Biochemist: The target is a DUF5666 domain-containing protein from Candidatus Kaiserbacteria: MREIHIANNGLMLLRGATVVSNSFGVIRVSMKWGFADFTWQIHTAPGTKFFTSKGEKETVEDIAAGDTVTVTGMLTGNGEEPTIVAEFVSEK

The starting nanobody, numbered sequentially, is: EVQLVESGGGLVQAGGSLRLSCAASGSTIDGSLMGWYRQAPGKQRVVVASIFDADSIFYSNSVKGRFTISRDNAKNTVYLQMNSLKPEDTAVYYCWLIKSGSSSYWGQGTQVTVSS

Co-folded model of the target and the binder:
């Protein structure tokens, strides 16, 4: 269910992350994996694409706390909280 | 603070093998998400492999079947065994580590050059 993958284009893929917050397009997600609890900042940009569970386009404002998402993007944030610069965010 | 030091890079002929090591200090690697990414000059960095435990190992399609990531918690080290190397694998390889909570770390990188 919850997985950390590598997408076909070599970007980091977080599958099944739970949205903790969405403050004006700065999204935080949580993944529990074994006994570890990983949190990431998800940075979005005008080019970030958002999709419903049916694959229909939506917007960053549709992402709410408690949602389950899959995030694909570039891993960054050296020395700080891990950050994904998101290319795609898909619900469920 | 956690520090990561990569080693094992070098020049190798196509079809050859190299084993990269990433030694961590300042914290145990147990319970951390670790992996490798690579970046060739003028190219976007791409994630090559990631590992959390024996059941949570993932590879990019470009290296699947040729590269193997592993970890040795007793030596506080992550490895990348790279077989059947191709010129396209030429890049600087970076180890990364994400600790539970809020910290992420990257190494300084090790050069891998595959000649045809």
């Amino acid at each position: 269910m919850r997985e950390i993958h590598i997408a076909n284009n070599g970007l980091m893929l977080l599958r099944g992350a739970t949205v903790v917050s969405n403050s004006f397009g700065v999204i935080r997600v949580s993944m529990k994996w074994g006994f570890a609890d990983f949190t990431w900042q998800i940075h979005t940009a005008p080019g970030t694409k958002f999709f419903t569970s049916k694959g229909e386009k939506e917007t960053v404002e549709d992402i709410a706390a408690g949602d389950t998402v899959t995030v694909t993007g570039m891993l960054t944030g050296n020395g700080e909280e891990p950050t994904i610069v998101a290319e795609f965010v898909s619900e469920k | 603070e956690v520090q990561l030091v990569e080693s094992g890079g070098g020049l190798v002929q196509a079809g050859g093998s190299l084993r990269l090591s990433c030694a961590a200090s300042g914290s145990t690697i147990d319970g951390s998400l670790m992996g490798w990414y690579r970046q060739a000059p003028g190219k976007q960095r791409v994630v090559v492999a990631s590992i959390f435990d024996a059941d949570s190992i993932f590879y990019s399609n470009s290296v699947k079947g040729r590269f193997t990531i592993s970890r040795d918690n007793a030596k506080n080290t992550v490895y990348l065994q790279m077989n059947s190397l191709k010129p396209e694998d030429t890049a600087v390889y970076y180890c990364w580590l994400i600790k539970s909570g809020s910290s992420s770390y990257w190494g300084q990188g090790t050069q891998v050059t595959v000649s045809s």

Structural biologist: All the structures and binding outcomes here are computed, not measured.

Biochemist: Is the candidate with A54P, D55E, S56T and S103R worth pursuing for binding?

Structural biologist: No, it's predicted to bind worse. In CDR2, the binder's S56 hydrogen-bonds to target W33, while A54 and D55 make no steady contact. S103, in CDR3, grazes target E80 and P82. The candidate has no reliable pose, so no single mutation can be blamed.

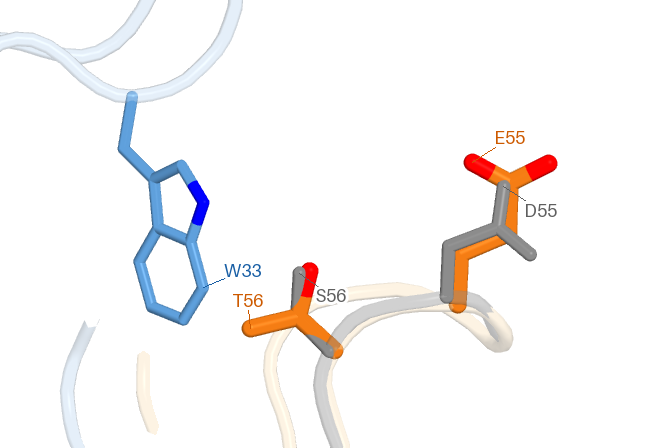
S56T and D55E near target W33, overlaid on the earlier pose, with old side chains gray, new ones orange and target residues blue. Each close-up shows one of several predicted models, with close polar atoms joined by dashes; a bond that most other predictions lack is treated as absent in the text.

Biochemist: Might S100A with G101W be expected to bind more poorly?

Structural biologist: Yes, much poorer binding is expected. Both original CDR3 residues hydrogen-bond to the backbone of target D37. The new pose is uncertain, but alanine lacks serine's hydroxyl, and tryptophan may crowd this strand edge.

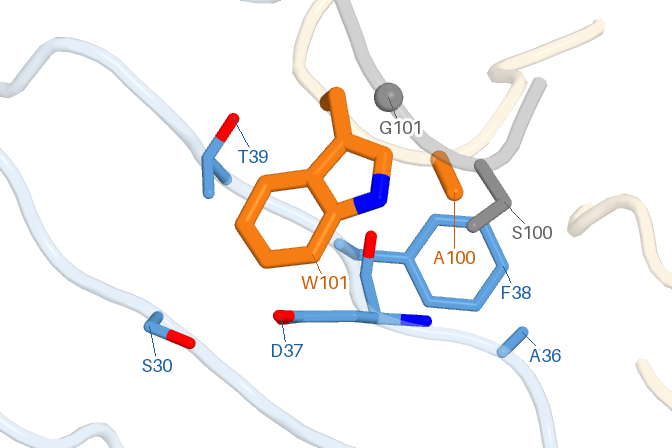
G101W and S100A overlaid on the earlier pose, beside target A36, D37 and F38.

Biochemist: Where does L33R with F52Y stand relative to the working design?

Structural biologist: Far behind in predicted binding. The binder's L33, in CDR1, nestles against target I4, F38 and W40, and its F52, in CDR2, against W33, A36 and F38. No convincing pose emerges, but this greasy patch probably dislikes a buried charge.

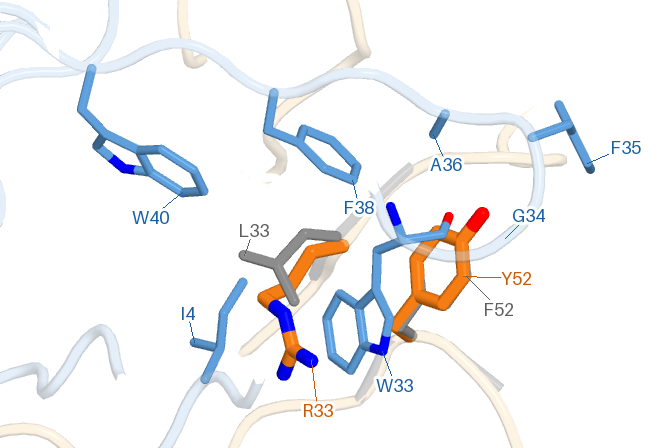
L33R and F52Y overlaid on the earlier pose, with target I4, W33, F38 and W40.

Biochemist: Say whether F52G, Y59N, K99E and Y105F raise binding.

Structural biologist: They don't; they sharply lower predicted binding and leave the pose unresolved. The binder's Y59, K99 and Y105 only brush the target. Glycine at 52 removes the whole side chain covering target W33 and F38, making it a plausible suspect.

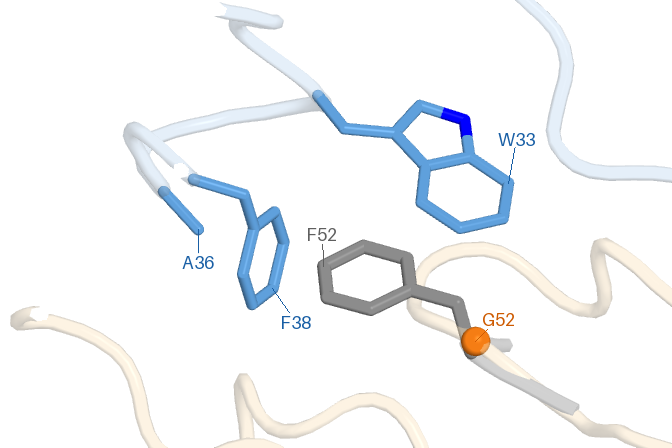
F52G overlaid on the earlier pose, facing target W33, A36 and F38.

Biochemist: Is S50M with Y59V worth pursuing?

Structural biologist: No, modelled binding is weaker. Both original CDR2 residues skim target I6, and S50 also skims I4. Without a trustworthy new pose, those faint contacts don't explain the loss.

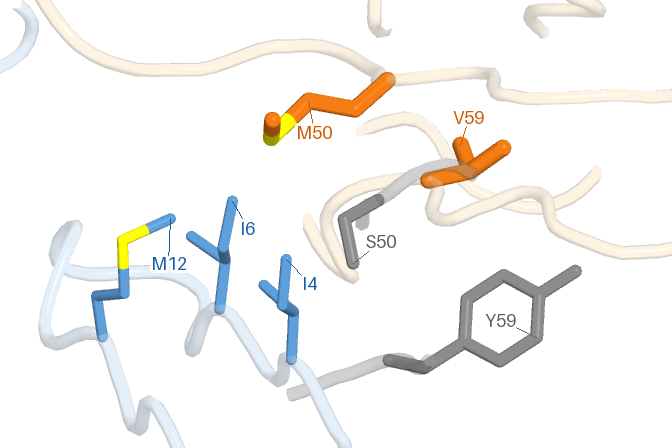
S50M and Y59V near target I4, I6 and M12.

Biochemist: Might G101R alone bind more poorly?

Structural biologist: Yes, poorer binding is expected. The binder's G101 pairs backbone to backbone with target D37. Arginine might seem a natural partner for aspartate, but no dependable pose supports that here.

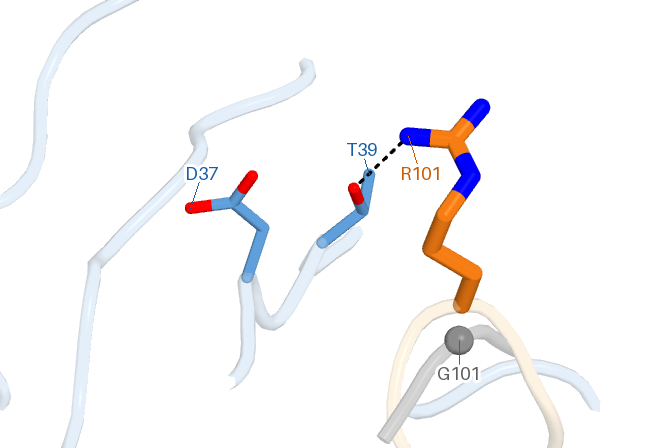
G101R beside target D37 and T39.

Biochemist: Where does S104L stand against the working design?

Structural biologist: Ahead in predicted binding, so it becomes the working design. The binder's serine hydrogen-bonds through its side chain to the backbone of target G77 and E80. Leucine gives that up but keeps the main-chain bonds to G79 and E80, and settles against L75, G77 and P82. Filling that hydrophobic nook apparently outweighs the lost bonds and some lost packing by the binder's S102 and W106.

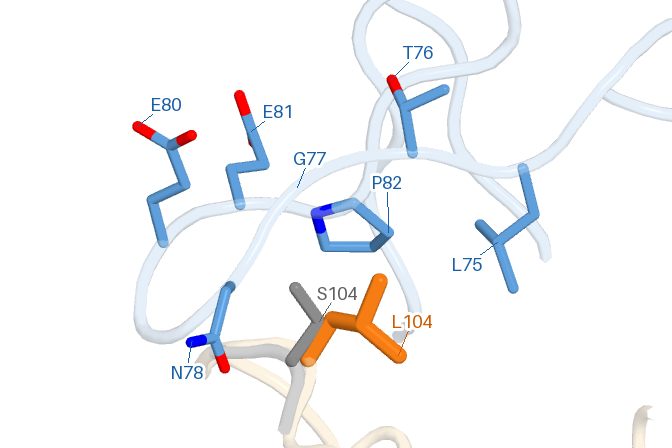
S104L among target L75, G77, E80 and P82.

Biochemist: Say whether G101R with S102G raises binding.

Structural biologist: It does in the predictions, and both mutations are carried forward. The binder's R101 keeps the backbone pairing with target D37, lies against that residue and hydrogen-bonds to the backbone of F35. Position 102 only grazes target E81 and P82, before and after. Since G101R alone fared worse earlier, arginine may need the flexible glycine next door, the leucine at 104, or both.

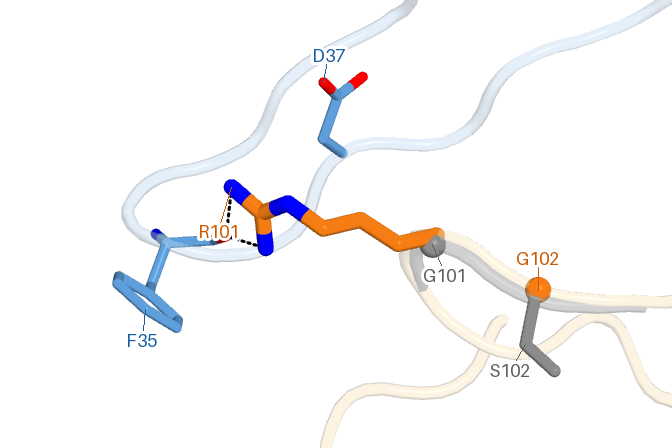
G101R and S102G with target F35 and D37.

Biochemist: Is F58T with S100D worth pursuing?

Structural biologist: No, it's predicted to bind far worse, with no settled pose. The binder's F58, in CDR2, lies along target E3, I4 and H5, while S100 hydrogen-bonds to the backbone of D37. Threonine may cover less of the strand, and aspartate could be repelled by D37.

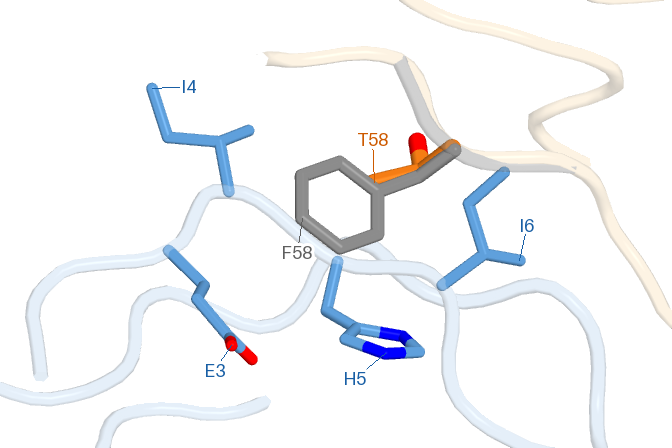
F58T overlaid on the earlier pose, along target E3 through I6.

Biochemist: Might S32V, Y59N, K99Y and L104T together bind more poorly?

Structural biologist: Yes, much poorer binding is expected. The binder's S32, Y59 and K99 are marginal contacts, whereas L104 fills the nook by target L75 and P82. Shorter, more polar threonine may fill it badly, though the pose is unreliable and the mutations can't be separated.

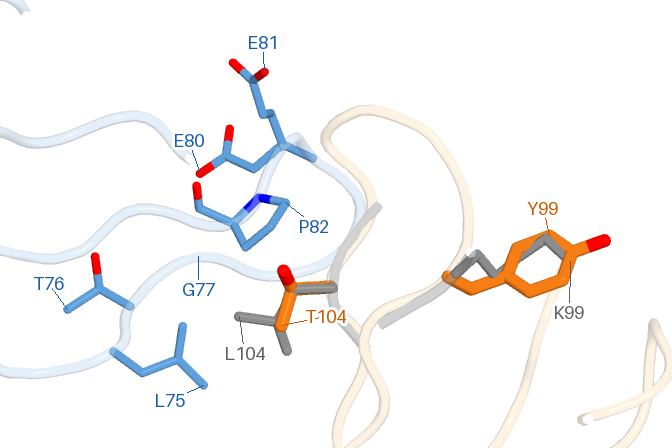
L104T and K99Y overlaid on the earlier pose, with target L75, G77 and P82.

Biochemist: Where does S103D stand against the working design?

Structural biologist: Far behind in predicted binding. The binder's S103 now rests against target G79 and E80. The candidate can't be placed with confidence, but repulsion from acidic E80 and E81 is a likely cause.

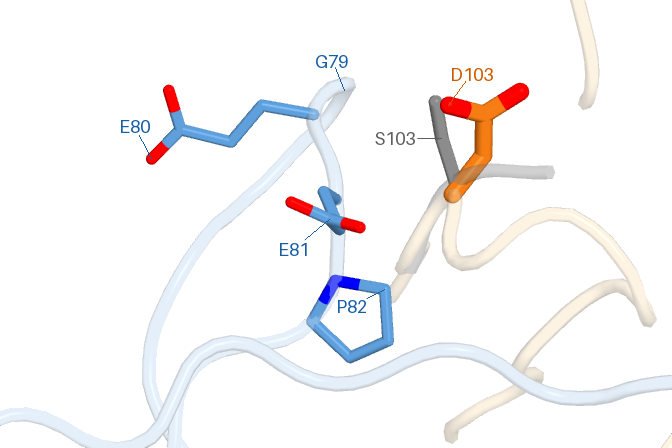
S103D overlaid on the earlier pose, beside target G79 through P82.

Biochemist: Say whether L104R raises binding.

Structural biologist: It doesn't; predicted binding drops steeply and the pose becomes uncertain. Despite the acidic residues nearby, this side chain faces target L75 and P82, which presumably suit leucine much better than a long, charged group.

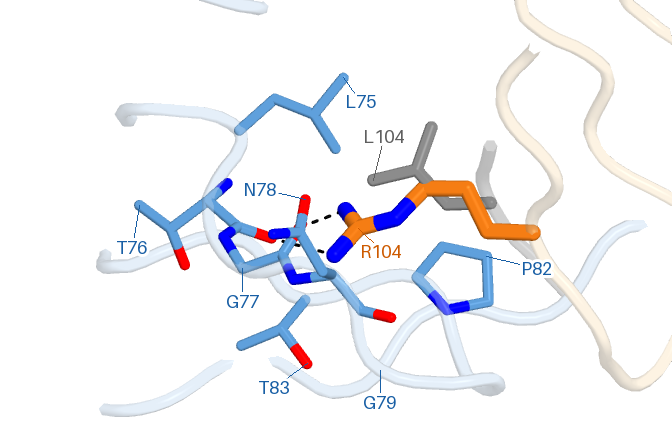
L104R near target L75, G77 and P82.

Biochemist: Is the candidate with F52V, S56M, F58N and S103R worth pursuing?

Structural biologist: Yes, it's predicted to bind better and becomes the working design. The binder's V52 still touches target W33 and F38, though no longer A36. M56 spans target E3, I4 and W33, where serine by now only grazes W33. N58 replaces phenylalanine's broad packing with hydrogen bonds to target H5 and the I4 backbone. R103 adds one to the backbone of target G79, and the binder's unchanged D53 gains one to W33. The smaller valine may make room for this rearrangement, but the credit belongs to the set.

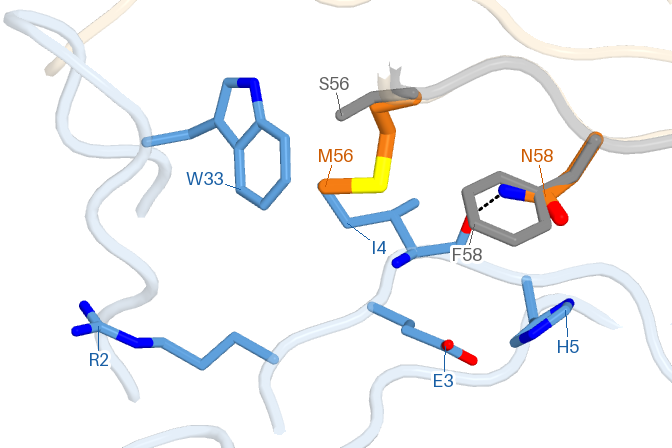
F58N and S56M with target E3, I4, H5 and W33.

Biochemist: Might Y59F with I98L bind more poorly?

Structural biologist: Yes, much poorer binding is expected. Position 59 skims target I6 either way. In CDR3, I98 touches target W40, L75 and P82; leucine gains F38 but loses L75. The binder's L33 also loses target W40, and N58 its bond to H5. Side-chain shape may matter in this core, though the mutation at 98 isn't isolated.

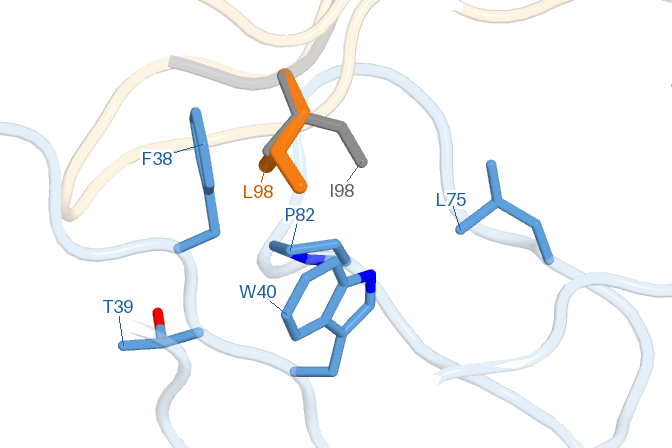
I98L among target F38, W40, L75 and P82.

Biochemist: Where does M56H stand against the working design?

Structural biologist: Behind in predicted binding. Histidine keeps target W33 but loses methionine's reach to E3 and I4. The binder's V52 also loses its packing, and D53 its hydrogen bond to W33. A flexible, nonpolar chain seems to hold this corner together better than a polar ring.

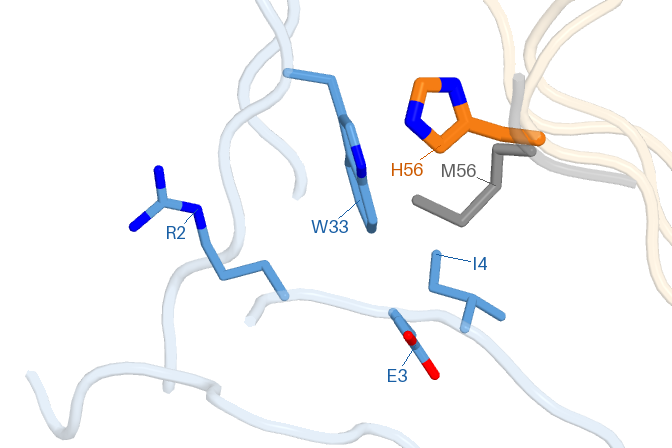
M56H with target E3, I4 and W33.

Biochemist: Say whether L33Y, V52Y, N58S and I98V raise binding.

Structural biologist: They don't; modelled binding is far lower. The binder's Y33 adds contact with target M12, and Y52 with A36. However, S58 trades the bonds to target I4 and H5 for one to the I6 backbone, and V98 gains F38 while losing W40 and L75. Extra bulk around the core evidently doesn't compensate, though no one mutation can be singled out.

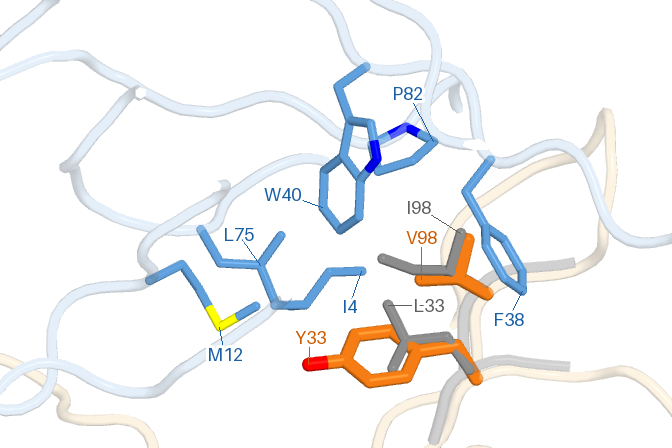
L33Y and I98V among target I4, M12, F38, W40 and L75.

Biochemist: Is N58R with Y105H worth pursuing?

Structural biologist: No, it's predicted to bind worse. The binder's R58 forms a salt bridge with target E3 but gives up asparagine's bonds to I4 and H5. In CDR3, H105 loses tyrosine's contact with target G79, and W106 loses its bond to the G77 backbone. An exposed salt bridge may be too little to repay those losses.

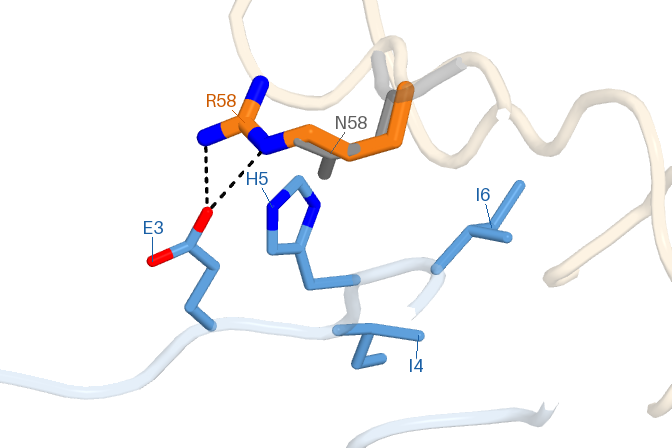
N58R along target E3, I4 and H5.

Biochemist: Might S32R bind more poorly?

Structural biologist: Yes, much poorer binding is expected. This CDR1 position only brushes target F38 with either side chain. The binder's R45 loses a bond to the backbone of target L75, and W106 gains contact with T76, but these shifts don't explain so large a drop.

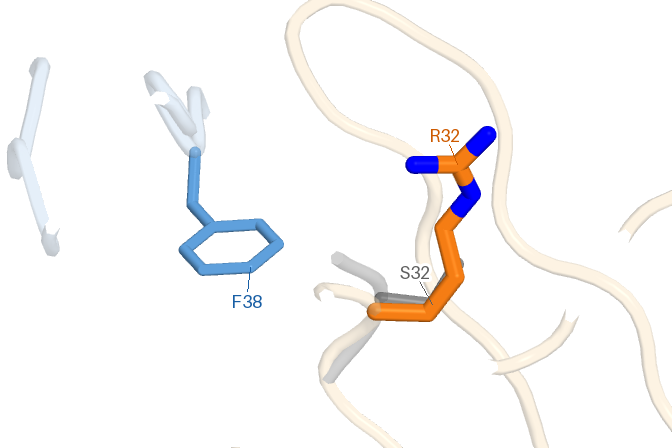
S32R near target F38.

Biochemist: Where does R103Y with L104R stand against the working design?

Structural biologist: Far behind in predicted binding, with no credible pose. The candidate gives up the binder's R103, which bonds to target G79, and its L104, which nestles against L75 and P82. L104R was already damaging alone, so tyrosine's share is unclear.

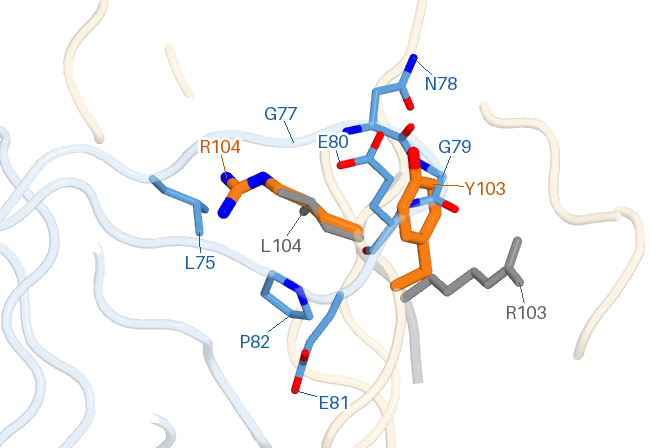
L104R and R103Y overlaid on the earlier pose, with target L75, G79, E80 and P82.

Biochemist: Which design comes out best overall?

Structural biologist: The one carrying F52V, S56M, F58N, G101R, S102G, S103R and S104L. It has a confidently modelled interface and is predicted to bind far better than the starting nanobody: EVQLVESGGGLVQAGGSLRLSCAASGSTIDGSLMGWYRQAPGKQRVVVASIVDADMINYSNSVKGRFTISRDNAKNTVYLQMNSLKPEDTAVYYCWLIKSRGRLYWGQGTQVTVSS

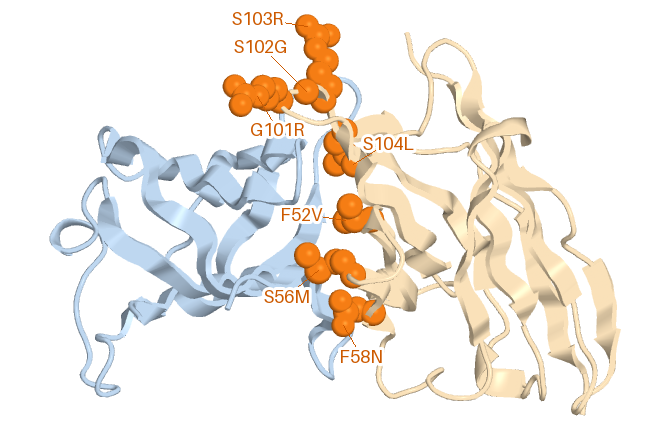
The final complex, with the target pale blue, the binder pale orange and side chains that differ from the start as orange spheres.

Biochemist: What does this target want from a binder?

Structural biologist: The predictions favor well-fitted aliphatic side chains over its hydrophobic face: binder L33 against target I4, F38 and W40, I98 against W40, L75 and P82, and L104 in the nook by L75 and P82. The binder's V47, W96 and W106, never varied, extend that surface. In CDR2, the favored combination is compact V52 and flexible M56 around target W33, with N58 hydrogen-bonding to I4 and H5.

In CDR3, the predictions favor backbone bonds to target D37, G79 and E80, with serine kept at binder position 100 and arginines at 101 and 103 flanking a glycine. Those arginines helped only in combination with other mutations. The changes to avoid are arginine at 32 or 104, aspartate at 103, histidine at 56 and, less certainly, a charge at 33, an acid at 100 or a reshaped side chain at 98.